User: The target is a Nudix hydrolase domain-containing protein from Bacillota.

Target sequence: MKFWLLNHEATIEDLNKFKFSNKKIGVIAHIENNNGEILLQQRGIKSRDENGLYEYIGGKVDPEDSSFKDAIIREIKEEAGSDLKLEVSDSKGIYHCCKNNVNWIFVIYIVKYIEGEIKIMEPDKCQGYKFCKIDDALNSELVTESCKFLIESIRDNILCM

Starting minibinder: MKLRPGEPMNEEEIKSSLRFFQQQAAIVKEKIKKSSDPKIIKRLEKIYKNALEEIEELKKKLQ

All structures and binding effects here are predicted by computation, not measured in a laboratory.

The first design carries I47V and E53W. Binder Ile47 rests against target Phe3, and binder Glu53 forms a salt bridge with target Lys2. True or false: these mutations strengthen predicted binding.

Model: False; predicted binding gets weaker. Val47 still meets target Phe3, but Trp53 finds no lasting partner. Binder Glu54 also loses contact with target Trp4, and binder Glu57 its salt bridge to target Lys19. Lost charge pairing may be responsible, though neither mutation is tested alone. The start remains the running best.

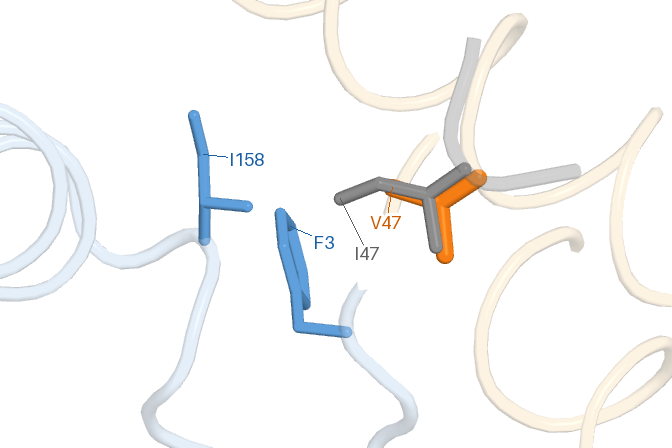
I47V, with the old side chain gray, the new one orange, and target Phe3 and Ile158 blue. Throughout, dashed lines are the polar contacts of just the one model drawn; the description keeps to bonds found in a majority of the models.

User: Binder Phe20, in the first helix, lies against target Asp14, Lys17 and Phe18. Report the expected outcome of F20H relative to the running best.

Model: Likely much impaired, with no reliable placement on the target. Histidine is smaller and more polar, so it probably covers target Phe18 and the hydrocarbon stem of Lys17 poorly.

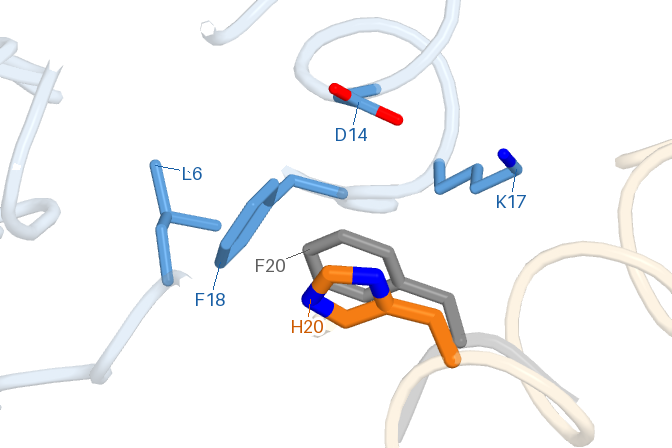
F20H laid onto the earlier pose, with target Asp14, Lys17 and Phe18.

User: Binder Ser17 hydrogen-bonds to the backbone of target Lys17. Binder Gln24 does likewise with target Leu5, while touching it and Trp4. Do S17T and Q24Y make a weaker binder?

Model: Yes, a far weaker one in the prediction, with no dependable bound arrangement. Tyrosine may forfeit glutamine's hydrogen bond, and branched threonine may crowd the target backbone; either could contribute.

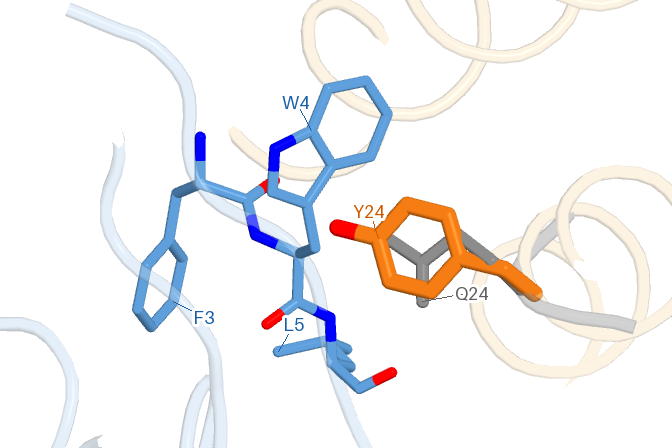
Q24Y laid onto the earlier pose, with target Phe3, Trp4 and Leu5.

User: Binder Gln23 grazes target Asn7, while binder Lys31 touches target Leu5 and hydrogen-bonds to the Asn157 backbone. True or false: Q23S with K31R strengthens predicted binding.

Model: False; predicted binding is essentially unchanged, and neither is kept. Ser23 has no steady partner. Arg31 bonds to the backbones of target Asn157 and Ile158 and touches Met161, perhaps only making up for the lost Leu5 contact.

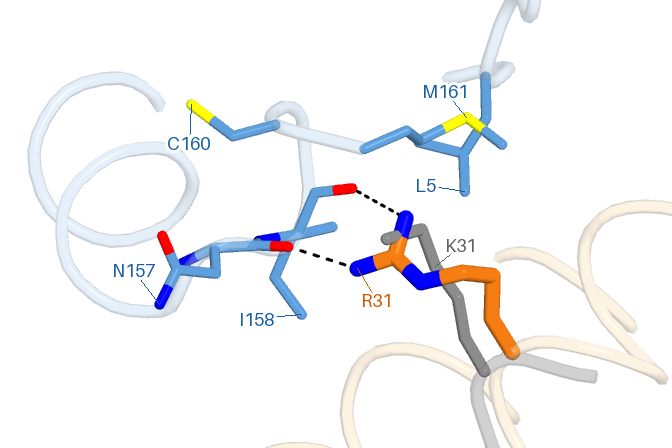
K31R with target Leu5, Asn157, Ile158 and Met161.

User: Binder Phe20 covers target Asp14, Lys17 and Phe18, and binder Ile27 meets target Leu5 and Asn7. What is expected of F20R with I27S?

Model: Binding is likely to be greatly impaired, and the binder's position becomes uncertain. Both mutations replace hydrophobic side chains with polar ones. Given F20H, losing the phenyl ring could be enough.

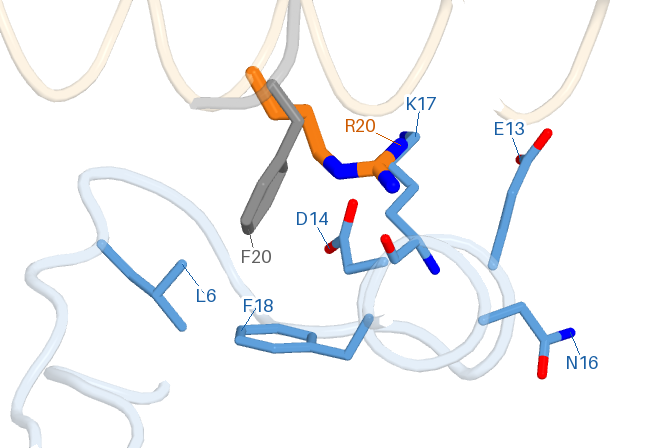
F20R laid onto the earlier pose, with target Asp14, Lys17 and Phe18.

User: Does Q24E alone, changing the binder residue that touches target Trp4 and bonds to the Leu5 backbone, make a weaker binder?

Model: Yes, it is predicted to be much weaker, and no trustworthy complex emerges. Glutamate has nearly glutamine's shape but cannot donate a hydrogen bond and is costly to bury, which suggests the neutral amide matters.

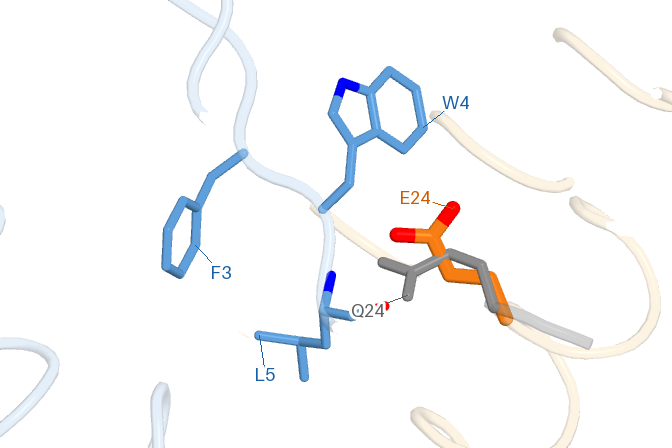
Q24E laid onto the earlier pose, with target Phe3, Trp4 and Leu5.

User: Binder Glu54, in the second helix, pairs with target Lys2 and Lys19 and leans on Trp4. True or false: E54W strengthens predicted binding.

Model: False; computed binding gets far weaker, with no clear docking position. Tryptophan cannot form those salt bridges and may be too bulky between the lysines.

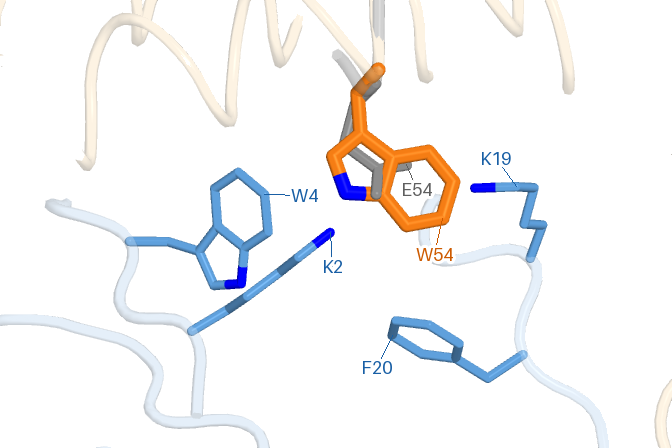
E54W laid onto the earlier pose, with target Lys2, Trp4 and Lys19.

User: In that helix, binder Ile40 contacts target Asp156 and Ile158, and binder Asn50 contacts target Lys2 and Trp4. Report the expected outcome of I40Q with N50D.

Model: Likely improved, and this becomes the running best. Gln40 hydrogen-bonds to the backbone of target Asp156, while Asp50 keeps the same neighbors. Binder Arg4 gains a salt bridge to target Glu13, and binder Glu57 loses its bridge to target Lys19. The new hydrogen bond may help, as may negative charge near target Lys2, but the credit cannot be divided.

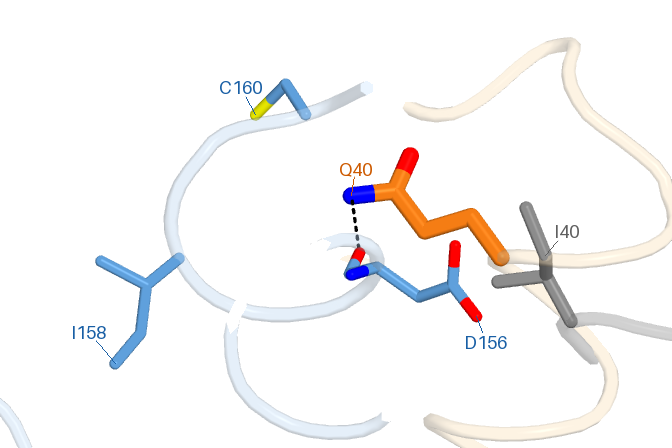
I40Q with target Asp156, Ile158 and Cys160.

User: Binder Lys2 only brushes target Ile12, whereas binder Phe21 sits against target Trp4 and Phe18. Would K2F with F21V weaken the binder?

Model: Yes, the prediction is far weaker and leaves the binding geometry unresolved. Valine is probably too short to span both target rings, although K2F may contribute.

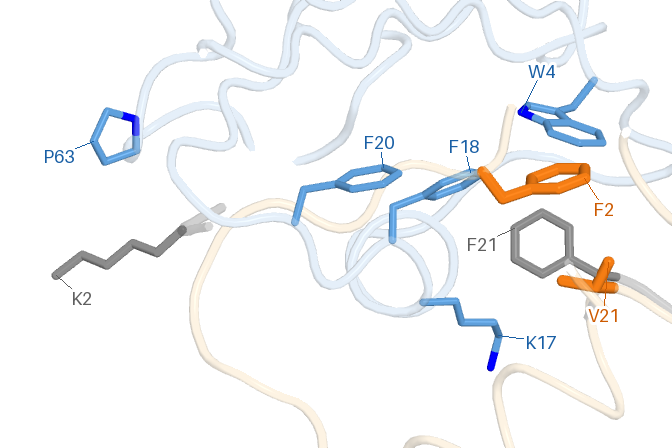
K2F and F21V laid onto the earlier pose, with target Trp4, Phe18 and Pro63.

User: Binder Arg4 pairs with target Glu13 and touches Asn16; binder Phe21 spans target Trp4 and Phe18. True or false: R4H with F21N strengthens predicted binding.

Model: False; modelled binding gets weaker. His4 merely skims target Phe20 and Asn103, and Asn21 hardly reaches target Trp4. Binder Glu54 also loses its bridge to target Lys2. Lost aromatic packing and charge pairing probably outweigh new contacts elsewhere, such as binder Lys31 against target Met161.

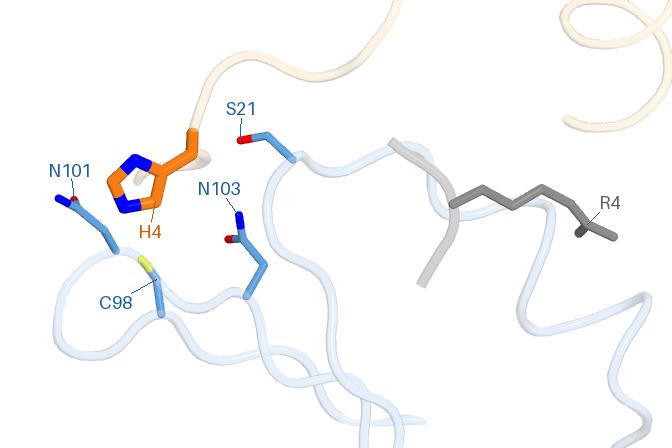
R4H, with the old binder laid onto the new pose, near target Ser21, Asn101 and Asn103.

User: Binder Met1, in the opening loop, lies against target Ser66, Ser67 and Phe68, its backbone bonded to those of Pro63 and Asp65. What is expected of M1F plus F21L, at the contact with target Trp4 and Phe18?

Model: Likely a severe loss, with no convincing fit. Leucine lacks the flat face of binder Phe21, and a rigid ring may not fit where flexible methionine does. The effects cannot be separated.

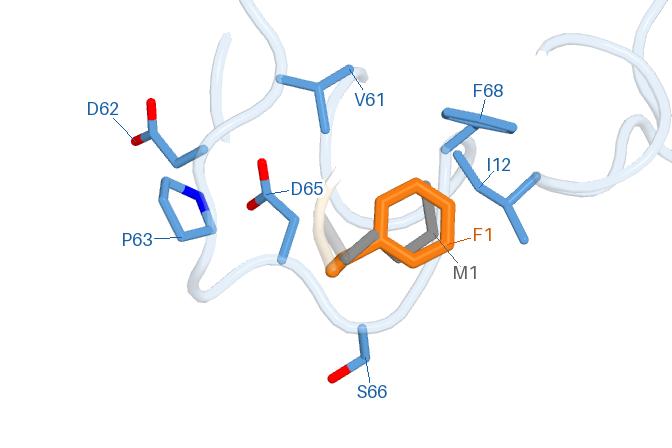
M1F with target Pro63, Asp65, Ser66 and Phe68.

User: Does M1L alone, at that same contact with target Ser66, Ser67 and Phe68, make a weaker binder?

Model: Not weaker; predicted to be stronger, in fact, so it joins the running best. Leu1 nestles against target Val61, Ser67 and Phe68 and keeps the backbone bond to Pro63. Binder Ala51 now meets target Trp4, though binder Arg4 loses its bridge to target Glu13. Compact, branched leucine plausibly fits this partly hydrophobic patch better.

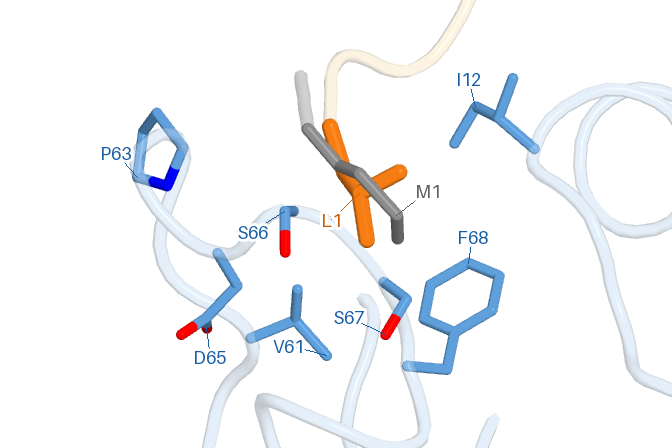
M1L with target Val61, Pro63, Ser67 and Phe68.

User: Binder Lys2 still grazes target Ile12, and binder Phe21 rests on target Trp4 and Phe18. True or false: K2M with F21W strengthens predicted binding.

Model: False; predicted binding drops sharply, and the binder cannot be placed reliably. If F21W is responsible, being aromatic is not enough, and the ring's size matters too.

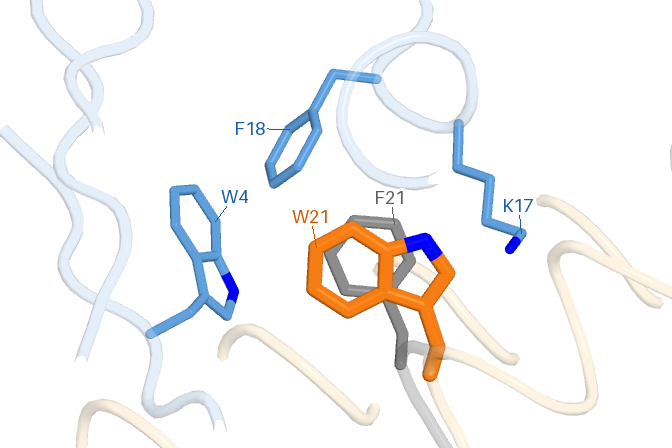
F21W with target Trp4, Lys17 and Phe18.

User: Binder Gln24 engages target Trp4 and Leu5, while binder Lys39 scarcely reaches target Arg155 and Asp156. Report the expected outcome of Q24Y with K39N.

Model: Likely far worse than the running best, without a well-defined complex. Since binder Lys39 is peripheral, losing the Gln24 amide is the likelier cause.

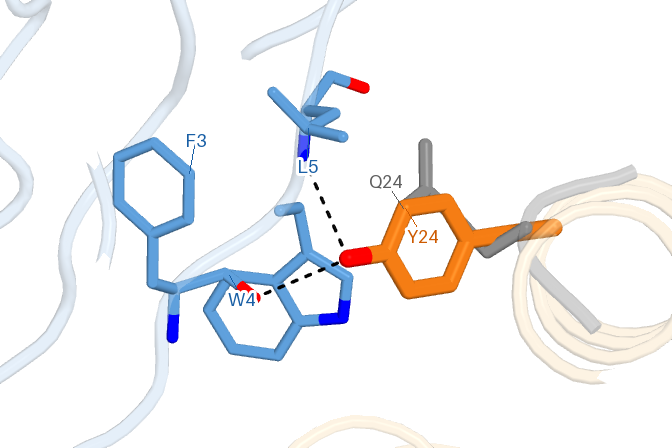
Q24Y with target Phe3, Trp4 and Leu5.

User: Binder Arg43 forms salt bridges with target Glu152 and Asp156. Does R43Q, together with Q24Y beside target Trp4 and Leu5, weaken the binder?

Model: Yes, greatly, according to the prediction, which offers no credible bound structure. Glutamine gives up the charge that suits those acids, but every design with Q24Y fares this badly, so the cost of R43Q is unknown.

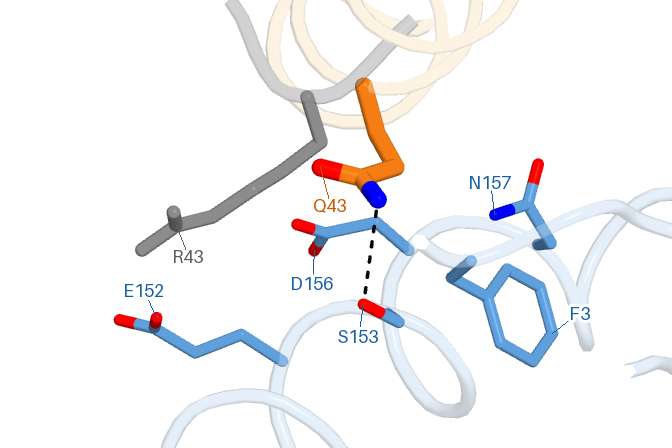
R43Q with target Glu152, Ser153 and Asp156.

User: Binder Ser17 hydrogen-bonds to the backbone of target Lys17. True or false: S17H strengthens predicted binding.

Model: False; computed binding gets much weaker. His17 keeps the bond and also presses against target Lys17, yet binder Ile47 and Ala51 lose target Trp4, and binder Arg4 loses target Asn16. The local contacts do not explain the drop; the larger ring may shift the whole binder.

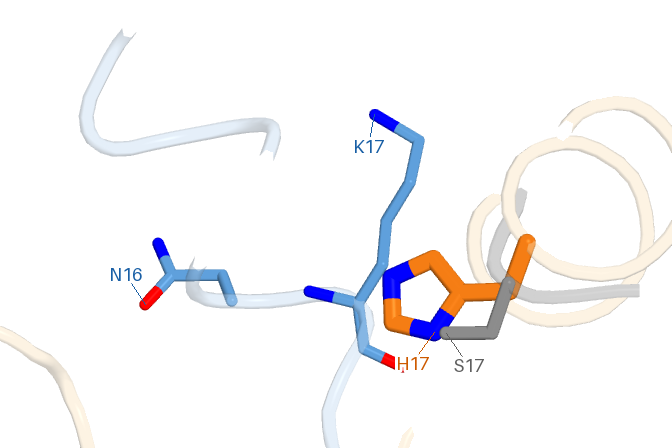
S17H with target Asn16 and Lys17.

User: Binder Ile27 now only brushes target Leu5, and binder Ile47 touches target Phe3 and Trp4. What is expected of I27V with I47M?

Model: Likely improved binding, and both enter the running best. Val27 remains marginal, while Met47 contacts target Phe3 and Asn157. Binder Phe20 gains target Trp4 and Leu6, binder Lys31 moves its packing from target Leu5 to Asn157, and binder Arg4 releases target Asn16. Flexible methionine may let the helices settle more snugly, though the smaller valine could also help.

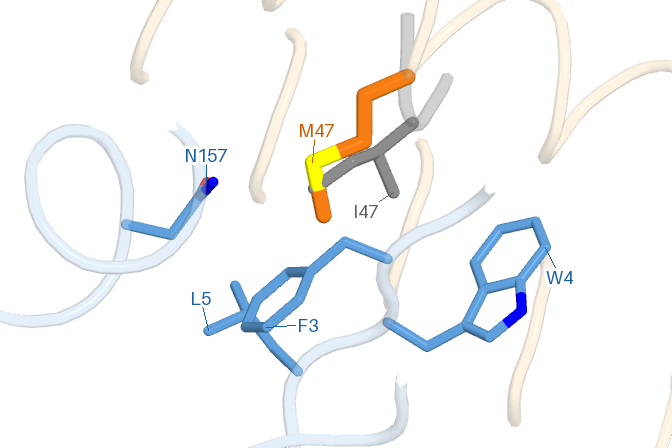
I47M with target Phe3, Trp4 and Asn157.

User: Binder Leu1 touches target Ile12, Val61, Ser67 and Phe68; binder Phe21 still meets target Trp4 and Phe18. Do L1F and F21L make a weaker binder?

Model: Yes, far weaker as modelled, with its placement in doubt. As with this pair of side chains earlier, crowding at binder position 1, lost aromatic packing at 21, or both could explain it.

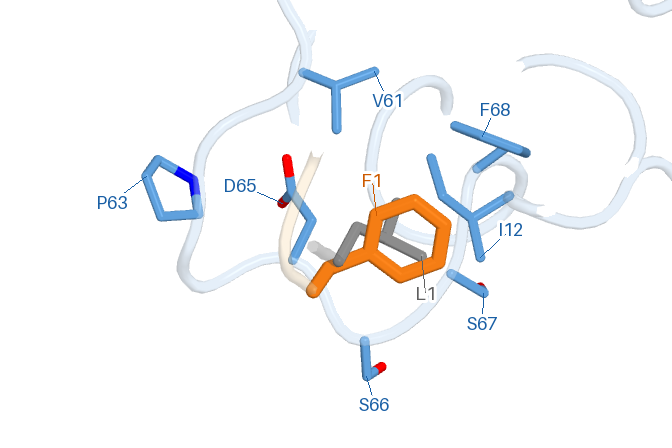
L1F with target Ile12, Val61, Ser67 and Phe68.

User: Binder Lys2 makes only glancing contact with target Ile12. True or false: K2R strengthens predicted binding.

Model: False; predicted binding is about the same, and the mutation is not kept. Arg2 retains both the positive charge and the faint contact, so this side chain probably contributes little.

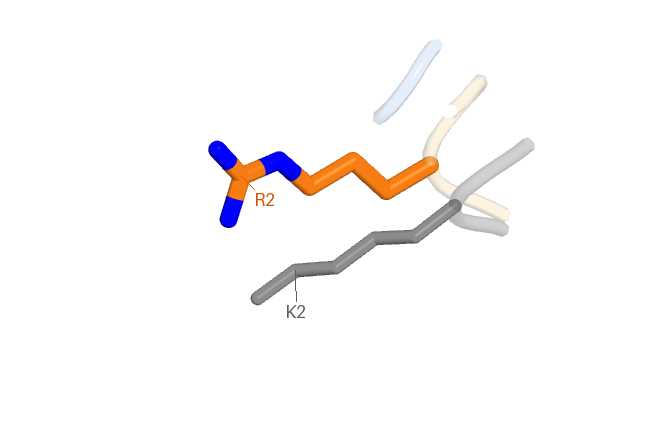
K2R, with no target residue near enough to draw.

User: Which design is best overall?

Model: The one combining M1L, I27V, I40Q, I47M and N50D. It has a confidently modelled interface and is predicted to bind far better than the start.

Final sequence: LKLRPGEPMNEEEIKSSLRFFQQQAAVVKEKIKKSSDPKQIKRLEKMYKDALEEIEELKKKLQ

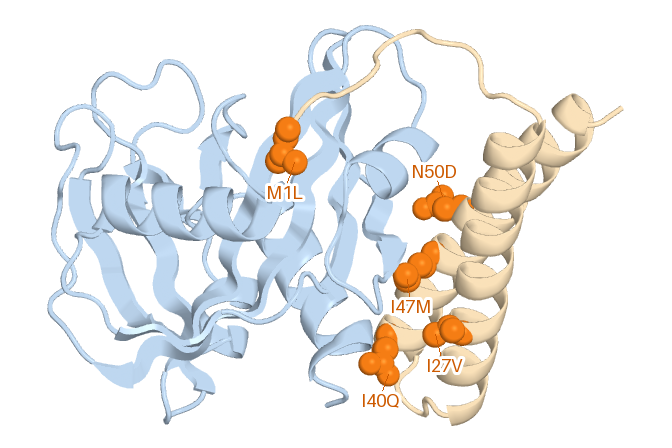
The final complex, with the target pale blue, the binder pale orange and side chains that differ from the start as orange spheres.

User: What does this target want from a binder?

Model: The predictions favor a first helix that covers target Trp4 and Phe18 with phenylalanines at binder positions 20 and 21, although 21 is only ever changed alongside another position. They also favor a neutral glutamine at 24, bonded to the target Leu5 backbone, and a small serine at 17 beside target Lys17. In the opening loop, leucine at binder position 1 suits the patch around target Val61 and Phe68.

On the second helix, they favor complementary charges, with binder Glu54 and Asp50 near target Lys2, and binder Arg43 facing target Glu152 and Asp156. Binder Gln40 offers target Asp156 a hydrogen bond, and binder Met47 offers target Phe3 a flexible hydrophobic contact. Of these positions, only 54 is tested alone.

The changes tried at binder positions 2, 23 and 31 without disturbing this core make little predicted difference. The predictions argue against polar replacements at 20, resizing the side chain at 21, an acid or a ring at 24, extra bulk at 17, and trading the acid at 54 for a large aromatic.